User: The target is a thioredoxin domain-containing protein from Thermoprotei.

Target sequence: MMEDKELLDLLEKIATRIIKQRSSKMEEESVKKIEVDMVGVDSPHGIYIYDPNKDKWVLVRTKGEYFKPDKDGFYVIYFDNTRCPACRIYDLAWYPYVKLIGSGLENTYFIVVLCDWFARECKSEAAKKSFEHYDIHASPTTLLIYVENGEIKDIEKIEGSKPLDKLAEIIDKFIKKHKKS

Starting minibinder: DELERRIAEAAADVDEKTAVLMERFDEVWRTNGGEFTEEEMEAIKEADRAKIRAWNRLIDLLKERRRANQ

Here is the predicted structure of the unmutated complex.
Amino acid sequence: MMEDKELLDLLEKIATRIIKQRSSKMEEESVKKIEVDMVGVDSPHGIYIYDPNKDKWVLVRTKGEYFKPDKDGFYVIYFDNTRCPACRIYDLAWYPYVKLIGSGLENTYFIVVLCDWFARECKSEAAKKSFEHYDIHASPTTLLIYVENGEIKDIEKIEGSKPLDKLAEIIDKFIKKHKKS
Amino acid sequence: DELERRIAEAAADVDEKTAVLMERFDEVWRTNGGEFTEEEMEAIKEADRAKIRAWNRLIDLLKERRRANQ
Repeated sequence: MMEDKELLDLLEKIATRIIKQRSSKMEEESVKKIEVDMVGVDSPHGIYIYDPNKDKWVLVRTKGEYFKPDKDGFYVIYFDNTRCPACRIYDLAWYPYVKLIGSGLENTYFIVVLCDWFARECKSEAAKKSFEHYDIHASPTTLLIYVENGEIKDIEKIEGSKPLDKLAEIIDKFIKKHKKS
Repeated sequence: DELERRIAEAAADVDEKTAVLMERFDEVWRTNGGEFTEEEMEAIKEADRAKIRAWNRLIDLLKERRRANQ
């Protein structure tokens, strides 16, 4: 079956487009991407996308625009605040969920946006603008976005830490809500 | 059962490292009213790195269990 490879290719294309948007200083040099098993307090602020083939979170952008979905599908975005202890507990549900369950979902993309003190002390322009654009004032916050025909059709904001089973239920309900109209 | 024991030990280690991390946050809130010094932030980063290392060990064991069940 080639469906997993097609999903993968889509994720790589999204990451590539985001990188090009950050653009100009990086376009002249090949830059090695930071890849981590878990985005932590010591990780660079920025936008990370989960690559299921590598089973890694790839730092795709630190400068430029906020994270903007640009392909059809589902986006599950964890807004992570380095000074928030609840985020450190939520990590214990989020990372296993994505690795063990979420990675198998069709046309579903997982993102972490890491800042400090929300947008106020964020060292990444792209992450700061993402917190600001989506009006994130609580952490952790998980944003669910559905894109169809190039347009955002639904956004749900889930505030607070969730255990793994509840997180799975919330995401499943959101996907099923849009699977058939 | 030996794999299950190692998984339980790794999970307990993650819990322990997470508790240390939470204690570092609590100390900041108790003593400084939520203002983080560079030393306090570095202590939090160190505790978070320990949690991540413990989590990685747990994930490796869970991957091993998945392979054994295939």

Every structure here, and every verdict on whether binding rises, falls or holds, is computed rather than measured.

The first step is K51->V. The binder's K51 forms a salt bridge with target D91 and a hydrogen bond to the backbone of target R88. Would the variant bind weaker than the starting design, or stronger?

Model: Weaker, the prediction says. V51 has no lasting contact with the target. Valine is short and uncharged, so the loss of both polar links is the likely cost. The starting design remains the running best.

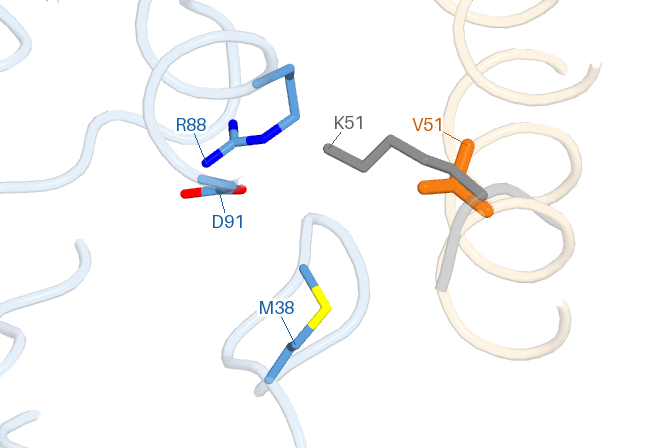
K51->V near target M38, R88 and D91, with the old side chain in gray, the new one in orange and target residues in blue. In every panel, a dashed line is a polar contact in that particular model; the description keeps to bonds found in a majority of the models.

User: Binder L21 rests against target R88, and binder K63 pairs with target D55, close to the positive target K99. If the binder carried L21->F and K63->M, would binding get stronger?

Model: No, it is predicted to weaken sharply, and no reliable complex emerges. Methionine cannot form the salt bridge and phenylalanine may crowd R88, but neither substitution can be singled out.

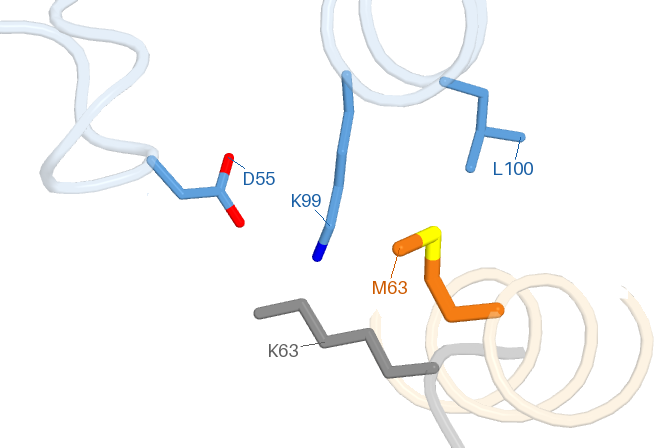
K63->M with target D55, K99 and L100.

User: Binder F25 lies against target R83, P85 and R88, and binder I44 touches target V41. Is binding gained or reduced with F25->L and I44->V?

Model: Reduced, in the model. V44 still meets V41 and L25 keeps R83 and P85, but both L25 and binder M22 lose touch with R88. Binder W29 and G34 gain hydrogen bonds to R83, apparently too little to make up for two smaller side chains.

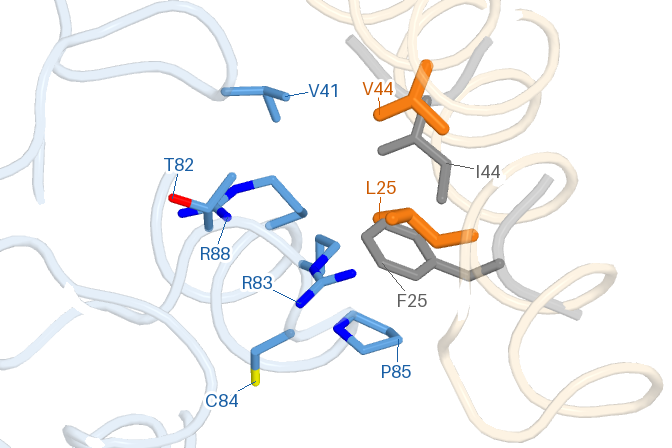
F25->L and I44->V with target V41, T82, R83, C84, P85 and R88.

User: The next step pairs F25->T, at that same patch, with N56->R. Binder N56 hydrogen-bonds to target D37. Would this variant bind weaker than the running best, or stronger?

Model: Much weaker, most likely: the model cannot place the binder with any certainty. Arginine might seem a good partner for D37, but it is far longer than asparagine, and threonine offers little of the ring's surface. Either could be responsible.

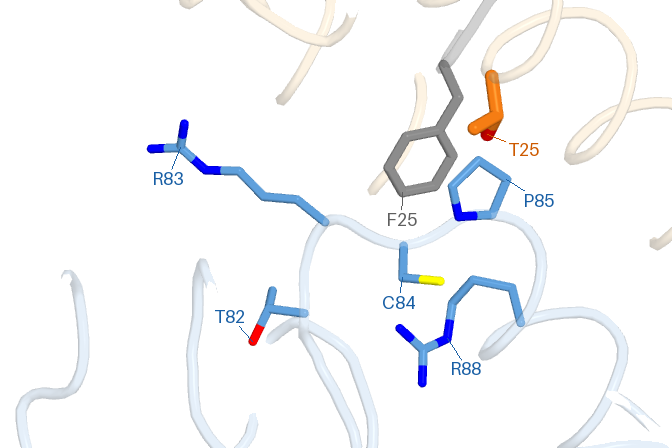
F25->T with target T82, R83, C84, P85 and R88.

User: Binder M22 contacts target P85, R88 and I89, and binder F36 leans on target R83 from a loop. Would M22->Y with F36->Y strengthen binding?

Model: No, a large drop is expected, with no trustworthy binding arrangement. A rigid ring may not fit where flexible methionine does, or the added hydroxyl at 36 may be unwelcome. No contacts are available to settle it.

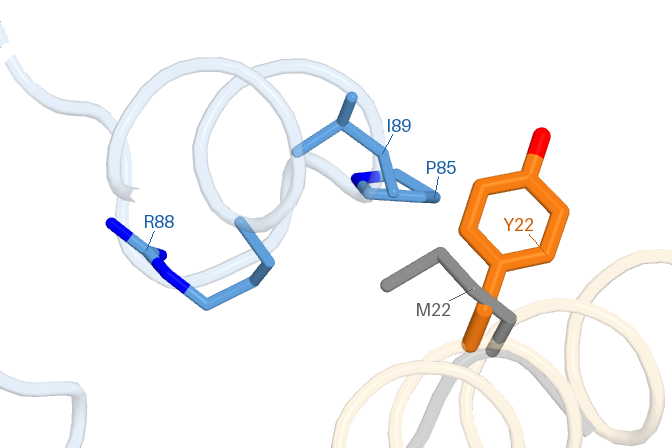
M22->Y with target P85, R88 and I89.

User: Now F25->L comes with I59->A. Binder F25 covers target R83, P85 and R88, and binder I59 touches target K99. Is binding gained or reduced?

Model: Reduced, by prediction. A59 still touches K99, while L25 and binder M22 again let go of R88. Seeing this twice suggests that the aromatic ring helps hold that patch, although F25->L is never tested alone.

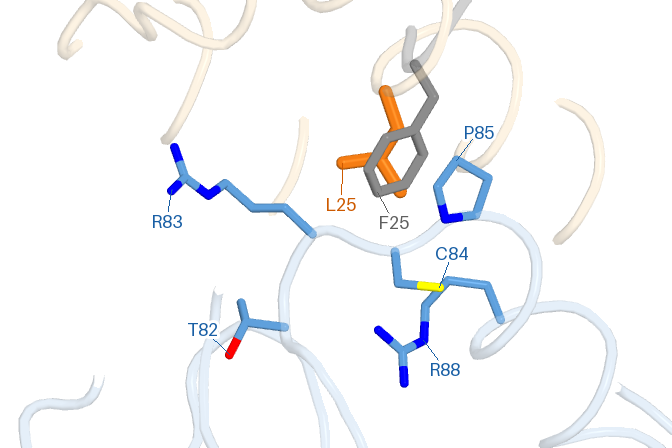
F25->L with target T82, R83, C84, P85 and R88.

User: Binder M41 touches target R83, and binder I44 touches target V41. With M41->F and I44->L, would binding be weaker than the running best, or stronger?

Model: Stronger, most likely. F41 spans target V41, T82 and R83, and L44 keeps its contact with V41. Further along the helix, binder R66 gains a hydrogen bond to the backbone of target L100. The ring's wider coverage is a plausible reason, though the substitutions share the credit. Both carry forward into the new running best.

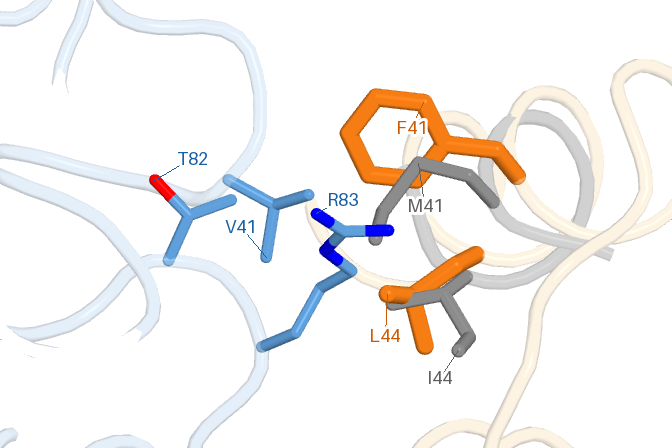
M41->F and I44->L with target V41, T82 and R83.

User: Binder I52 sits against target M38. If the binder carried I52->T, would binding get stronger?

Model: No, the computed binding falls a long way. T52 still touches M38, and binder L62 even picks up target L100, so the contacts alone don't explain it. Threonine is smaller and more polar, and probably makes a poor partner for a greasy methionine.

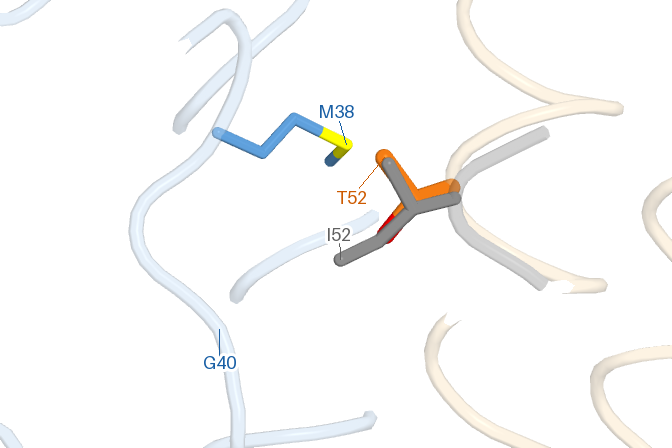
I52->T with target M38 and G40.

User: What about R66->I, where the binder's arginine hydrogen-bonds to the backbone of target L100? Is binding gained or reduced?

Model: Neither; it is predicted to be about the same. I66 makes no persistent contact, which suggests that this hydrogen bond near the helix end is worth little. The running best keeps R66.

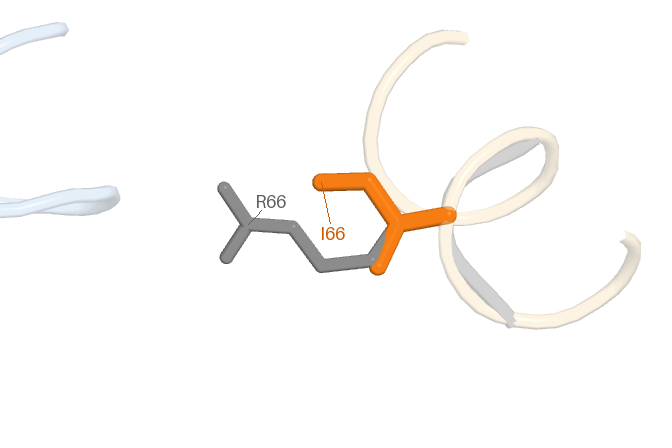
R66->I, with the old binder laid onto the new pose and no target residue close enough to be drawn.

User: Binder A11 has no regular contact with the target, and binder K63 forms a salt bridge with target D55. Would A11->R with K63->R bind weaker than the running best, or stronger?

Model: Stronger, according to the model. R63 keeps the bridge, despite lying near the positive target K99, and R11 stays clear of the interface. Arginine's broad charged tip may suit D55, or R11 may stabilize the binder's helix; the contacts don't decide between them. Both join the running best.

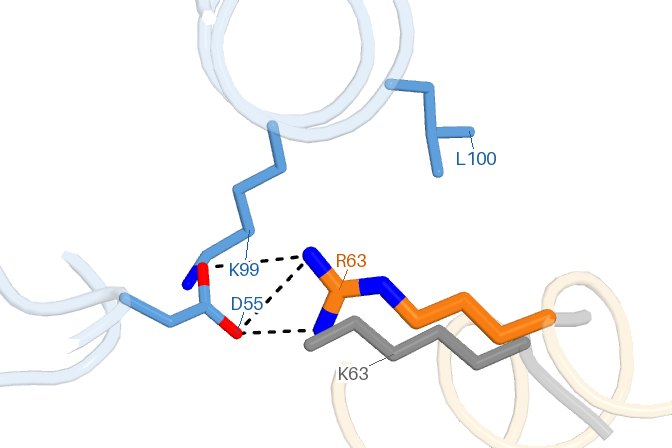
K63->R with target D55, K99 and L100.

User: The binder's W55 lies across target M38, Y95, P96 and K99. Would W55->L make binding stronger?

Model: Yes, it is predicted to get much stronger. L55 keeps M38 and P96, gives up Y95 and K99, and reaches target L92. Around it, binder K51 now meets L92, binder N56 meets M38 and binder I59 regains K99. The bulky tryptophan may have been holding the helix off the surface, whereas leucine lets it settle. This becomes the running best.

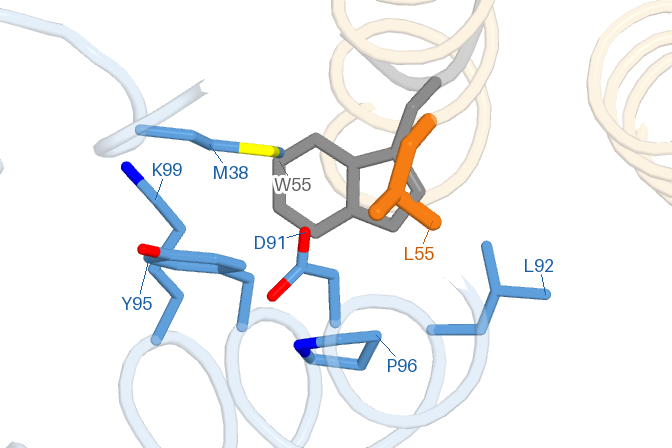
W55->L with target M38, D91, L92, Y95, P96 and K99.

User: Binder L44 touches target V41. Binder R63 pairs with target D55 and now also hydrogen-bonds to the backbone of target K99. Is binding gained or reduced with L44->V and R63->W?

Model: Reduced, as modelled. V44 still touches V41, while W63 trades both polar links for contact with target L100. Binder L55 also slips off target P96. The missing salt bridge is a likely cause, though the shorter valine may contribute.

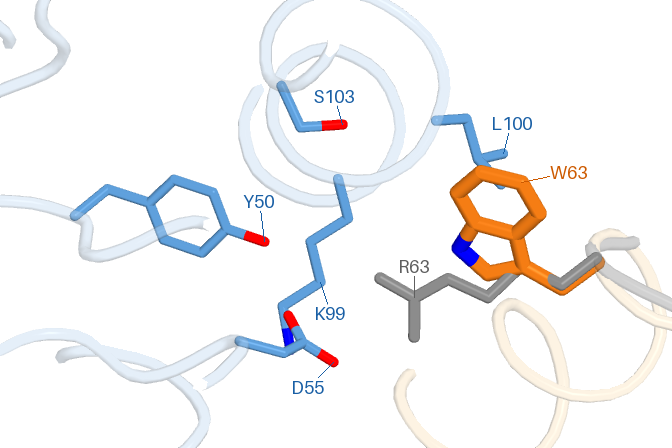
R63->W with target Y50, D55, K99, L100 and S103.

User: Take I52->Y with R63->Y, replacing the binder residues that meet target M38 and target D55 and K99, respectively. Weaker than the running best, or stronger?

Model: Weaker, most likely. Y52 spreads over target M38, V39, G40, D91 and Y95, hydrogen-bonding to D91 and the V39 backbone. Y63 keeps the K99 backbone bond and touches target L100, but cannot make the salt bridge. That loss may outweigh the new contacts, or Y52 may be too bulky for its site.

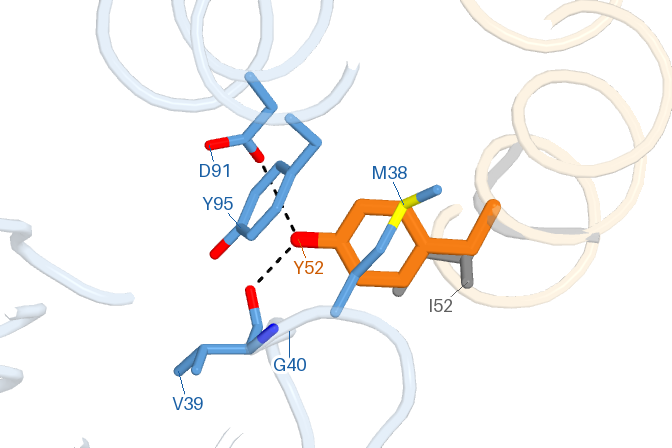
I52->Y with target M38, V39, G40, D91 and Y95.

User: Binder R49 forms a salt bridge with target D42. If the binder carried R49->Y, would binding get stronger?

Model: No, predicted binding stays about the same. Y49 lies against D42 and hydrogen-bonds to it, which seems a fair exchange, especially with binder K45 still supplying a positive charge. R49 stays.

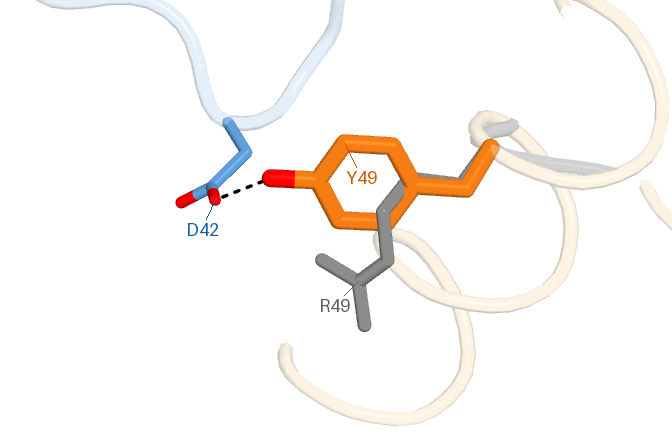
R49->Y with target D42.

User: Binder F25 covers target R83, C84, P85 and R88, and binder F41 covers target V41, T82 and R83. Is binding gained or reduced with F25->R and F41->L?

Model: The model has it reduced. R25 touches P85 and hydrogen-bonds to the R83 backbone, while L41 falls out of contact. Removing both rings probably leaves this patch poorly covered, and a positive side chain may sit uneasily near the target's arginines.

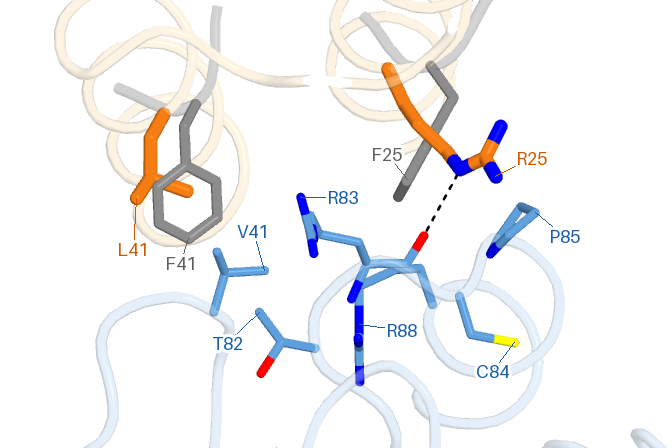
F25->R and F41->L with target V41, T82, R83, C84, P85 and R88.

User: Binder K45 lies against target D42 and forms a salt bridge with it. Would K45->V bind weaker than the running best, or stronger?

Model: Probably neither; the two are predicted to be roughly equal. V45 touches D42 without the charge pairing. Binder R49 still pairs with D42, so one positive partner may be enough. K45 is retained.

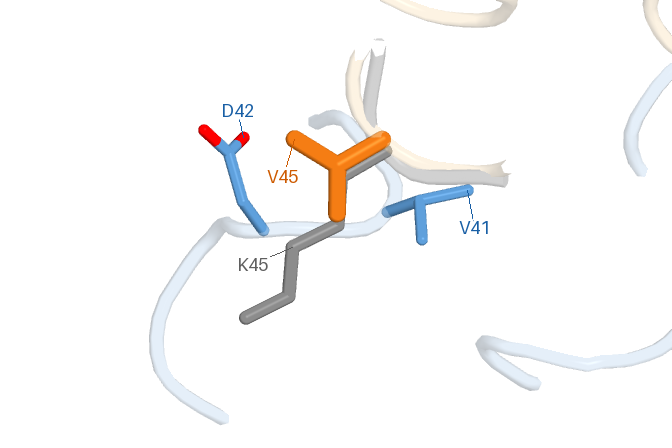
K45->V with target V41 and D42.

User: Binder D48 touches target V41 and hydrogen-bonds to its backbone, though it sits near the negative target D91. Binder R63 holds target D55 and K99. Would D48->F with R63->K strengthen binding?

Model: No, it is expected to weaken greatly, and the model finds no dependable way to dock it. Earlier designs dock with lysine at 63, so suspicion falls on F48, which removes the hydrogen bond and adds bulk. That remains an inference, since both changed together.

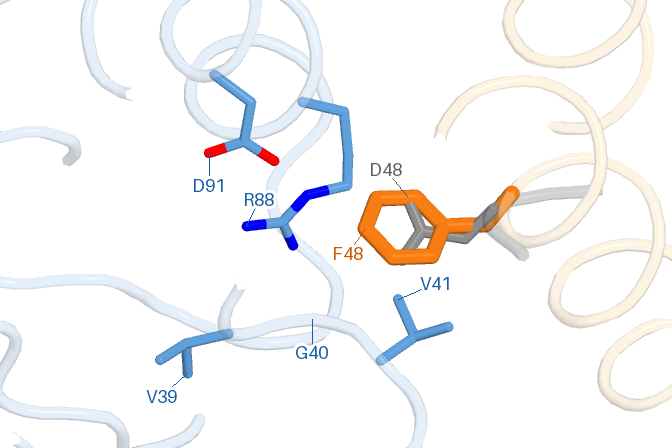
D48->F with target V39, G40, V41, R88 and D91.

User: Binder L55 contacts target M38, L92 and P96, and binder I59 contacts target P96, K99 and L100. Is binding gained or reduced with L55->Y and I59->N?

Model: Greatly reduced, by prediction. Y55 touches M38, Y95 and P96 but misses L92, much as tryptophan did, and N59 keeps only K99. Binder N56 loses M38 and binder L62 loses L100. A large ring may again prop up the helix, while polar asparagine probably suits the nonpolar patch less well.

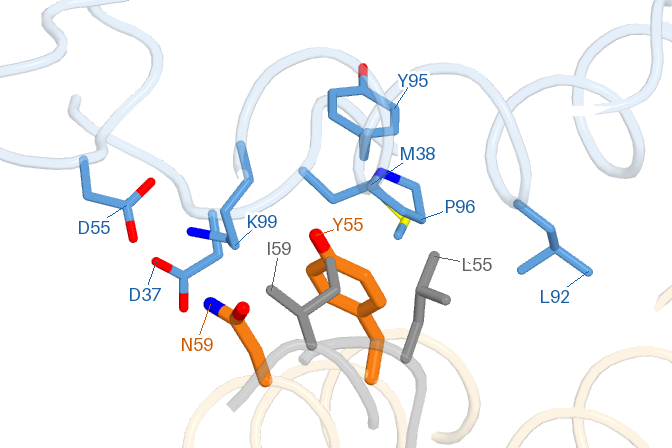
L55->Y and I59->N with target D37, M38, D55, L92, Y95, P96 and K99.

User: Which design is best overall, and what does this target want from a binder?

Model: The best carries A11->R, M41->F, I44->L, W55->L and K63->R. It is predicted to bind far better than the start, with a confidently modelled interface.

Final sequence: DELERRIAEARADVDEKTAVLMERFDEVWRTNGGEFTEEEFEALKEADRAKIRALNRLIDLLRERRRANQ

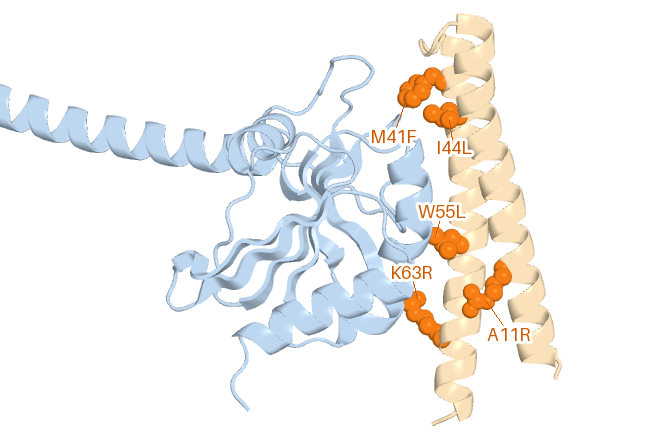
The whole final complex, with the target in pale blue, the binder in pale orange and side chains that differ from the start as orange spheres.

The predictions favor medium-sized nonpolar side chains along the binder's second helix: isoleucine at 52 against target M38, leucine at 55 against M38, L92 and P96, and isoleucine at 59 against P96, K99 and L100. Around target V41 and T82 to R88, they favor phenylalanine at binder 25 and 41, with leucine at 44, although that evidence comes from paired substitutions.

Among polar contacts, they favor binder K51 reaching target D91 and the R88 backbone and, less certainly, binder R63 pairing with target D55 and binder D48 bonding to the target V41 backbone. Binder positions 45, 49 and 66 each tolerate an uncharged replacement when changed singly.

The clearest things to avoid are tryptophan at binder 55, threonine at 52 and valine at 51. Replacing F25, or putting rings at 21, 22, 48 or 63, also accompanies weaker predicted binding, though always alongside another substitution.